Mutating a minibinder against a Clostridioides DUF4116 protein

The target was a DUF4116 domain-containing protein from Clostridioides.

Target sequence: MNKYEADLKMVKEDGYYLRTVKKQNYELCLQAIDNWGPAIQFIRWKTINLSKLQRNNLYKKAVSKDGELLKYVKKQTEEICLLAVRENPWALIHVKRQTERICIEAVKQWGTILQFVKKQTPKICLEAVKQNSFALYYVKKQFEEVCIEAVKQDGDALKYIKKQTKELCLRAIENDVCSLQYVKWAELNLTEFEVDEIYKFALTQTSRALTYIKNKDKYIKMFNIKFSKNNRKVTAINIDGEWLFTIGCQENITKDEFMKRIYNEGGGFDLKAGKNVHRQEYLVFLDQFPDKEAV

Starting binder sequence: MREFESERSRKSFRYAKYIFQDLVRQIQERSPKLSEEEAEEIAEEVIIEAISRMRASGFRRSDFKALQKIIQAVIDAYLEER

Nothing was tested at the bench, and all structures and effects on binding are computed predictions.

The first mutant combined Y18H and R30M in the binder's first helix. Tyr18 had hydrogen-bonded to target Glu68 and rested against Trp90, while Arg30 lay near the like charge of target Lys159. Predicted affinity decreased, so the starting design remained the current lead. His18 kept both partners, and Met30 reached target Phe134 and Tyr160, leaving no obvious explanation for the loss.

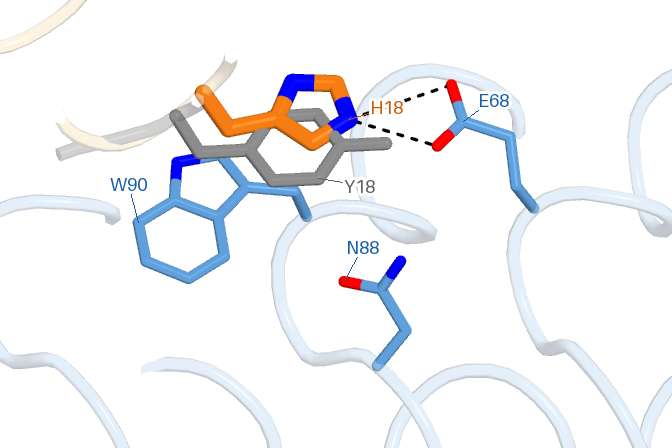
Y18H near target Glu68, Asn88 and Trp90, with the old side chain gray, the new one orange and target residues blue. Here and below, any dashes link polar atoms that lie close in one sampled model; the text counts only contacts that most of the models share.

E29G removed a side chain that lay against target Tyr137 and hydrogen-bonded to it. Predicted affinity held steady, and the mutation was not kept. The binder took a different pose, in which the Gly29 backbone bonded to target Lys159, perhaps offsetting the lost contact.

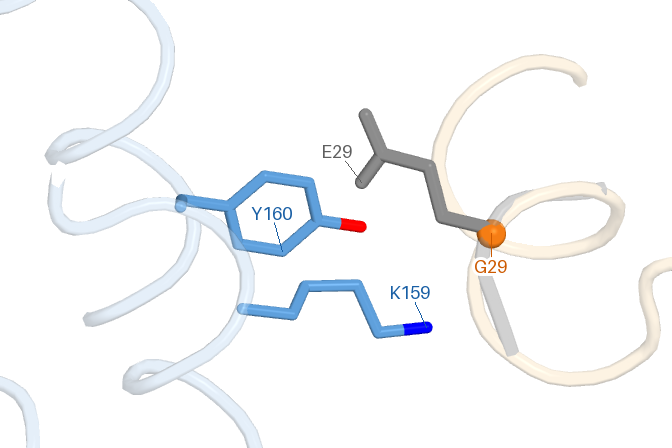
E29G near target Lys159 and Tyr160, with the old binder laid onto the new pose.

R10G, in a loop, and L67F, in the third helix, replaced residues with no steady target contact. The pair was predicted to boost binding and became the current lead. Gly10 made no lasting contact either, but Phe67 met target Trp110. The pose shifted, bringing binder Asp22 to target Trp90 and Trp110 and binder Tyr18 to Ile93, while the Arg14 salt bridge to target Glu87 and the Tyr18 bond to target Glu68 broke. Aromatic packing plausibly helped, although neither mutation was tested alone.

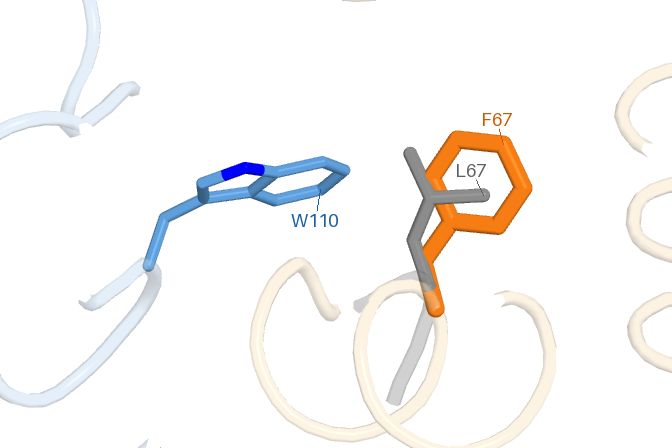
L67F beside target Trp110, with the old binder laid onto the new pose.

Y18R and Q68D came next. Binder Tyr18 now nestled against target Trp90, Ile93 and Phe116, and binder Gln68 against Trp110. Predicted affinity fell sharply. Arg18 formed a salt bridge with target Glu68 but left Ile93 and Phe116, and Asp68 traded Trp110 for Asn132. In the shifted pose, binder Asp22 and Phe64 lost target Trp90. The new polar contacts apparently could not replace the packing.

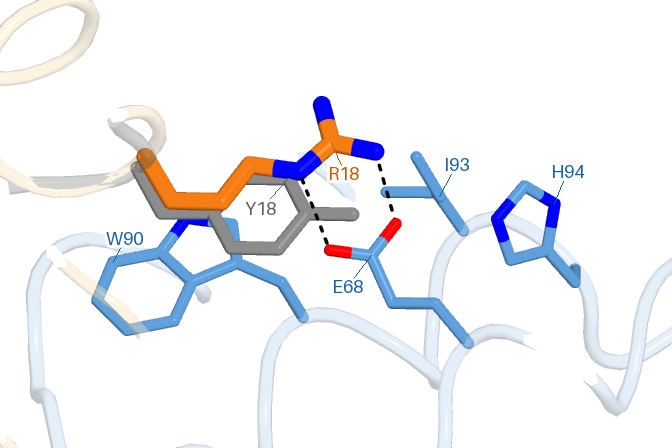
Y18R among target Glu68, Trp90, Ile93 and His94, with the old binder laid onto the new pose.

R30Q altered an arginine that only grazed target Lys159 and Tyr160. It was predicted to diminish binding greatly. Gln30 grazed the same residues, while farther away binder Asp22 lost its packing with target Trp90 and binder Phe64 left Asn88. The local contacts do not explain so large an effect.

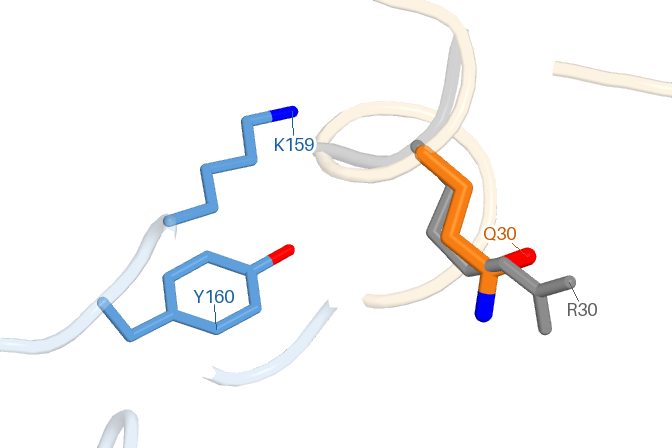
R30Q near target Lys159 and Tyr160.

Y18V and I19W changed the tyrosine lying against target Trp90, Ile93 and Phe116 and the isoleucine touching Trp90 and Trp110. Predicted affinity dropped steeply, and the mutant could not be placed reliably on the target. Valine may have left a gap, or tryptophan may have crowded the target's own rings.

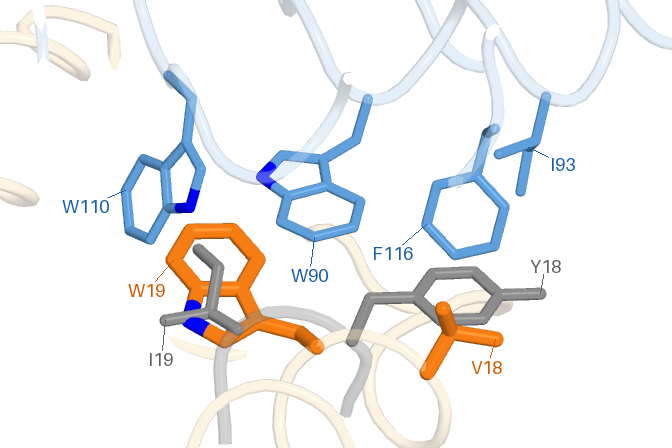
Y18V and I19W with target Trp90, Ile93, Trp110 and Phe116.

R14D reversed the charge of a first-helix residue that just brushed target Glu68 and His94. Predicted affinity increased, and this mutant became the current lead. Asp14 formed a salt bridge with target Lys71, which probably outweighed its closeness to the negative Glu68.

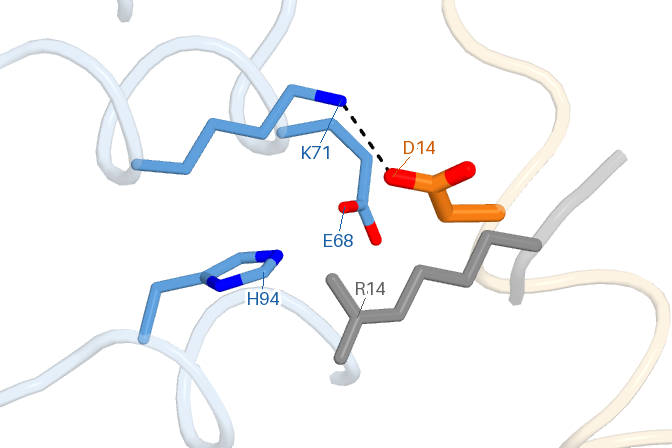
R14D with target Glu68, Lys71 and His94.

Y15E and Y18F were then made together. Tyr15 had contacted target Glu68, Asn88 and Trp90, and Tyr18 still lay against Trp90, Ile93 and Phe116. The pair was predicted to diminish binding severely, and no dependable pose emerged. Exchanging a ring for a negative charge near target Glu68 seems the likelier cause, but the missing hydroxyl at position 18 may also have mattered.

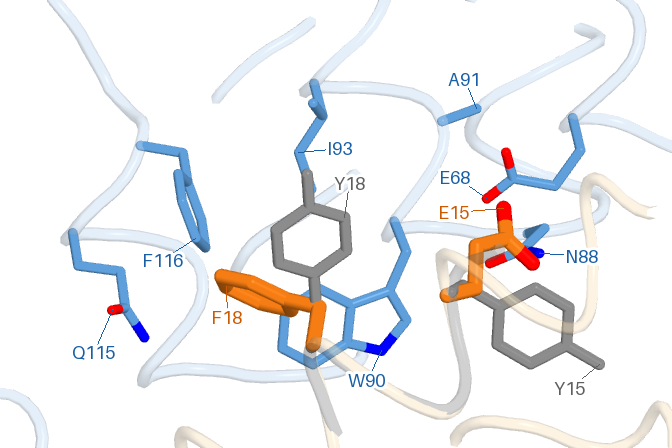
Y15E and Y18F laid onto the earlier pose, with target Glu68, Asn88, Trp90, Ala91, Ile93, Gln115 and Phe116.

Another mutant paired E29V with Q68S. Glu29 had touched target Phe134 and Tyr137, with hydrogen bonds to Tyr137 and, through its backbone, Lys159. Gln68 had touched target Trp110 and bonded to Gln131. Predicted affinity rose, and both mutations entered the current lead. Val29 sat against target Phe134, Tyr137 and Tyr160, while Ser68 preserved the glutamine's contacts. Binder Arg30 also reached target Phe134. A nonpolar side chain may suit this aromatic patch better than a carboxylate, though the serine could share the credit.

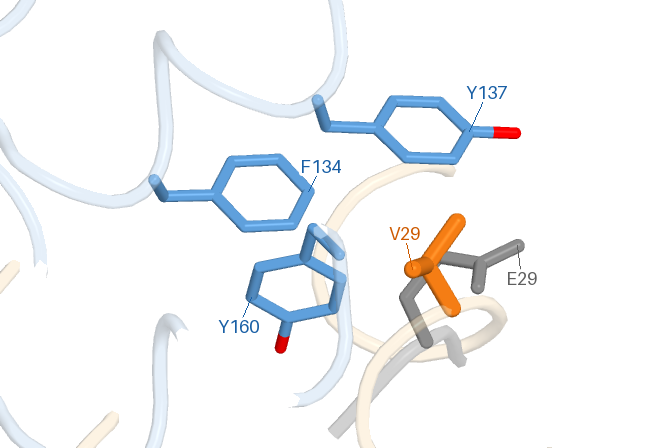
E29V with target Phe134, Tyr137 and Tyr160.

S12A changed a loop serine that skimmed target Glu68, and the accompanying F67N replaced the ring against target Trp110. A large decrease in predicted affinity followed. Neither new residue held a steady contact, and binder Tyr15 lost its backbone bond to target Glu68. The result fits a useful role for Phe67 without isolating it.

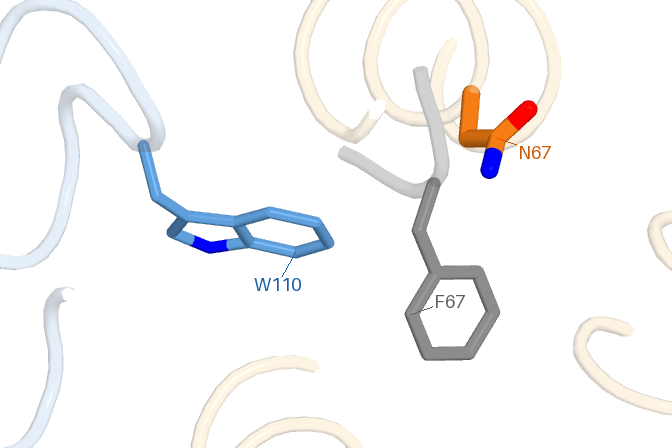
F67N near target Trp110.

D22N and Q26A lay along the first helix. Asp22 had touched target Trp90 and hydrogen-bonded to Trp110, Thr112 and Gln115, while Gln26 leaned on Phe134. Together the mutations were predicted to diminish binding markedly. Asn22 lost the bond to Trp110, although Ala26 still reached Phe134. Binder Tyr15 and Gln72 also lost hydrogen bonds. A carboxylate accepts hydrogen bonds at both oxygens, so the amide may have served this site less well.

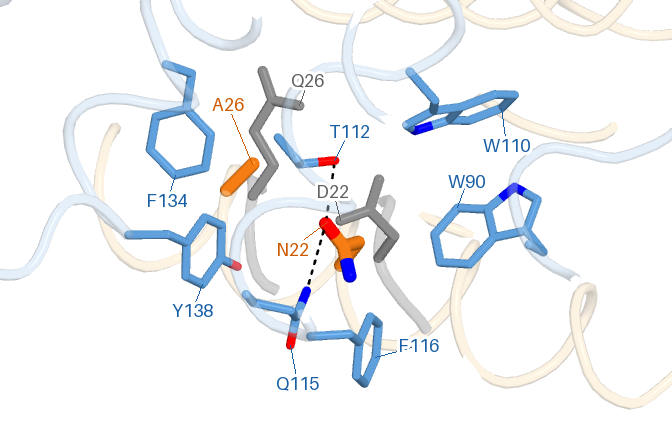
D22N and Q26A with target Trp90, Trp110, Thr112, Gln115, Phe116, Phe134 and Tyr138.

G10V altered a loop residue without steady contacts, and I19M the side chain against target Trp90 and Trp110. Predicted affinity was essentially unchanged, so the current lead stood. Val10 found no partner, and Met19 touched both tryptophans, suggesting that a flexible nonpolar chain could substitute for isoleucine.

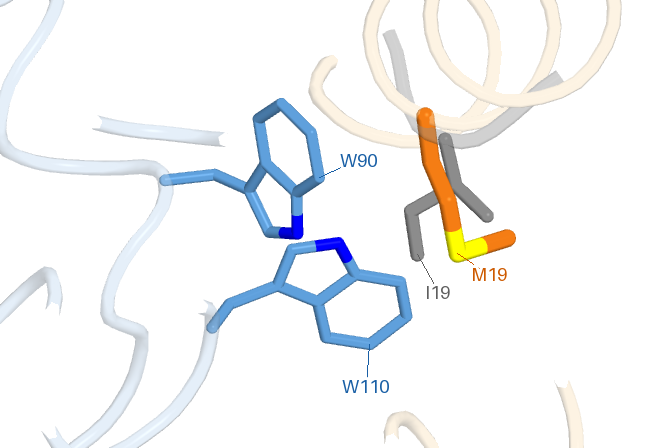
I19M with target Trp90 and Trp110.

D76K reversed a third-helix charge. Asp76 had originally paired with target Lys159 but had no stable contact in the current lead. The mutation made little difference to predicted binding and was dropped. Lys76 was also unengaged, and losing the bond from binder Gln72 to target Asn132 seemed to cost little.

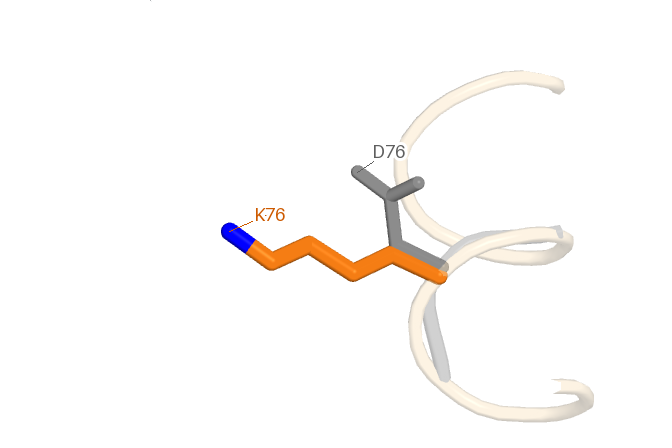
D76K, with no target residue close enough to be drawn.

K11V replaced a loop lysine that had no lasting contact with the target. Predicted affinity stayed level, and the current lead was retained. Val11 likewise had no partner, which probably explains the tolerance.

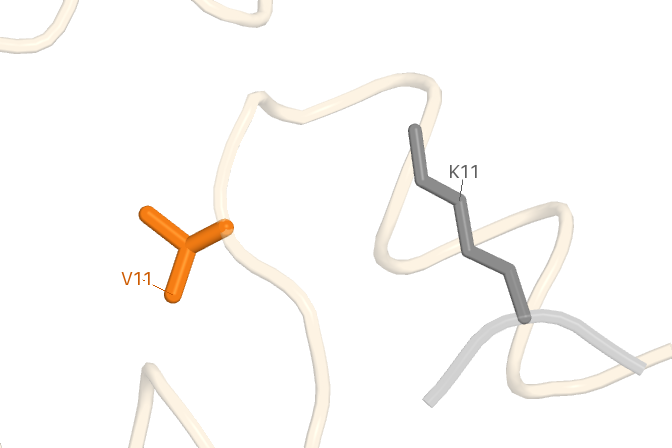
K11V, with the old binder laid onto the new pose and no target residue near enough to show.

Q26T shortened the side chain resting on target Phe134. Binding was predicted to remain about the same, and the mutation was not adopted. Thr26 kept that contact, while binder Lys69 gained a bond to the target Gln131 backbone and binder Gln72 lost its bond to Asn132. This tolerance hints that D22N mattered more in the earlier pair, although threonine is larger than alanine.

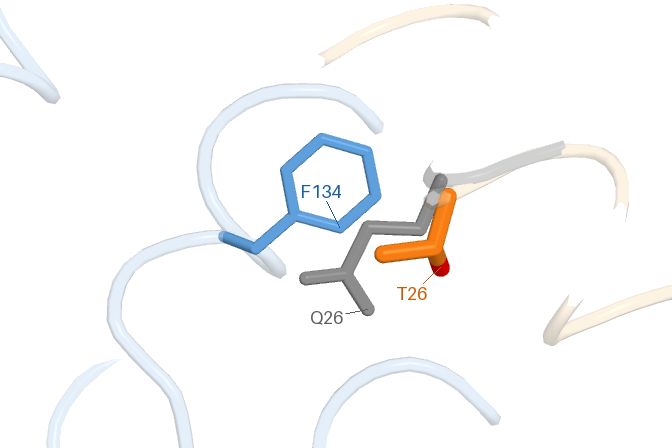
Q26T beside target Phe134.

Y18R was also tried with S68Y. Tyr18 had contacted target Trp90 and Ile93, while Ser68 touched Trp110 and bonded to Gln131. Predicted affinity decreased substantially. Arg18 kept both neighbors and added a salt bridge to target Glu68, and Tyr68 hydrogen-bonded to target Thr112 and Asn132. However, binder Phe64 left target Trp90, Lys65 left Gln109, and Tyr15 lost its backbone bond to Glu68. The new side chains may have disturbed the seating of the helices.

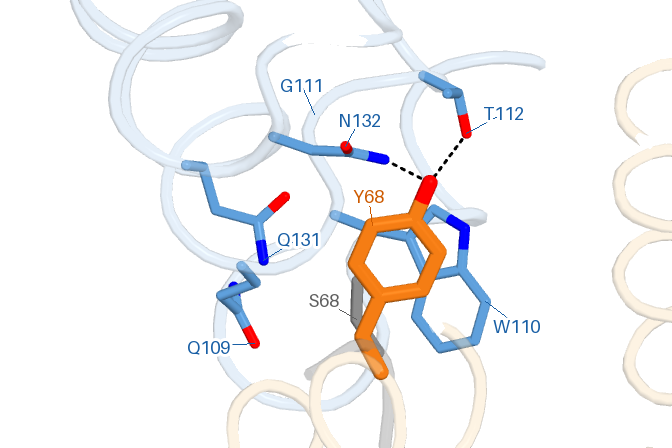
S68Y with target Gln109, Trp110, Gly111, Thr112, Gln131 and Asn132.

The best design overall carried R10G, R14D, E29V, L67F and Q68S. Its interface was modelled with confidence, and its predicted affinity was far higher than that of the starting design.

Final binder sequence: MREFESERSGKSFDYAKYIFQDLVRQIQVRSPKLSEEEAEEIAEEVIIEAISRMRASGFRRSDFKAFSKIIQAVIDAYLEER

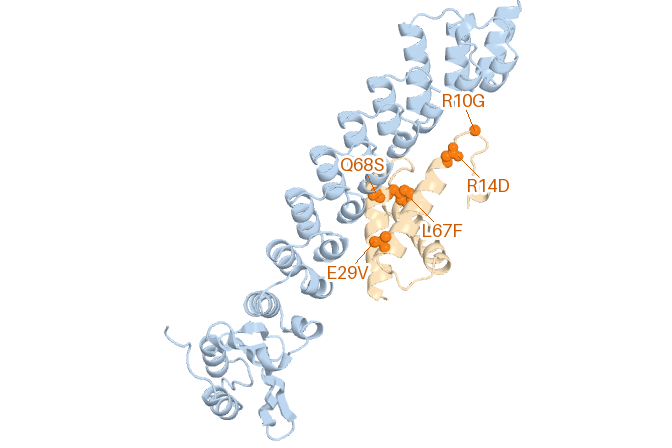
The final complex, with the target pale blue, the binder pale orange and side chains that differ from the start as orange spheres.

The predictions favor a binder that covers target Trp90 and Trp110 with aromatic and aliphatic side chains: Tyr15, Tyr18, Phe64 and Phe67, with isoleucine or methionine at 19. They also favor Asp22 for hydrogen bonds to target Trp110, Thr112 and Gln115, and Asp14 opposite target Lys71. The best design placed a nonpolar valine at 29 against target Phe134, Tyr137 and Tyr160, and a small polar serine at 68 beside target Gln131. Binder positions 10, 11, 26 and 76 tolerated the substitutions that were tried alone or with I19M, apart from which Ala26 remains in doubt.

The predictions argue against replacing Arg30 with glutamine. They also discourage changing Tyr18, putting glutamate at 15 or tryptophan at 19, neutralizing Asp22, removing the Phe67 ring, or placing aspartate or tyrosine at 68, although each of these was tested only alongside another mutation.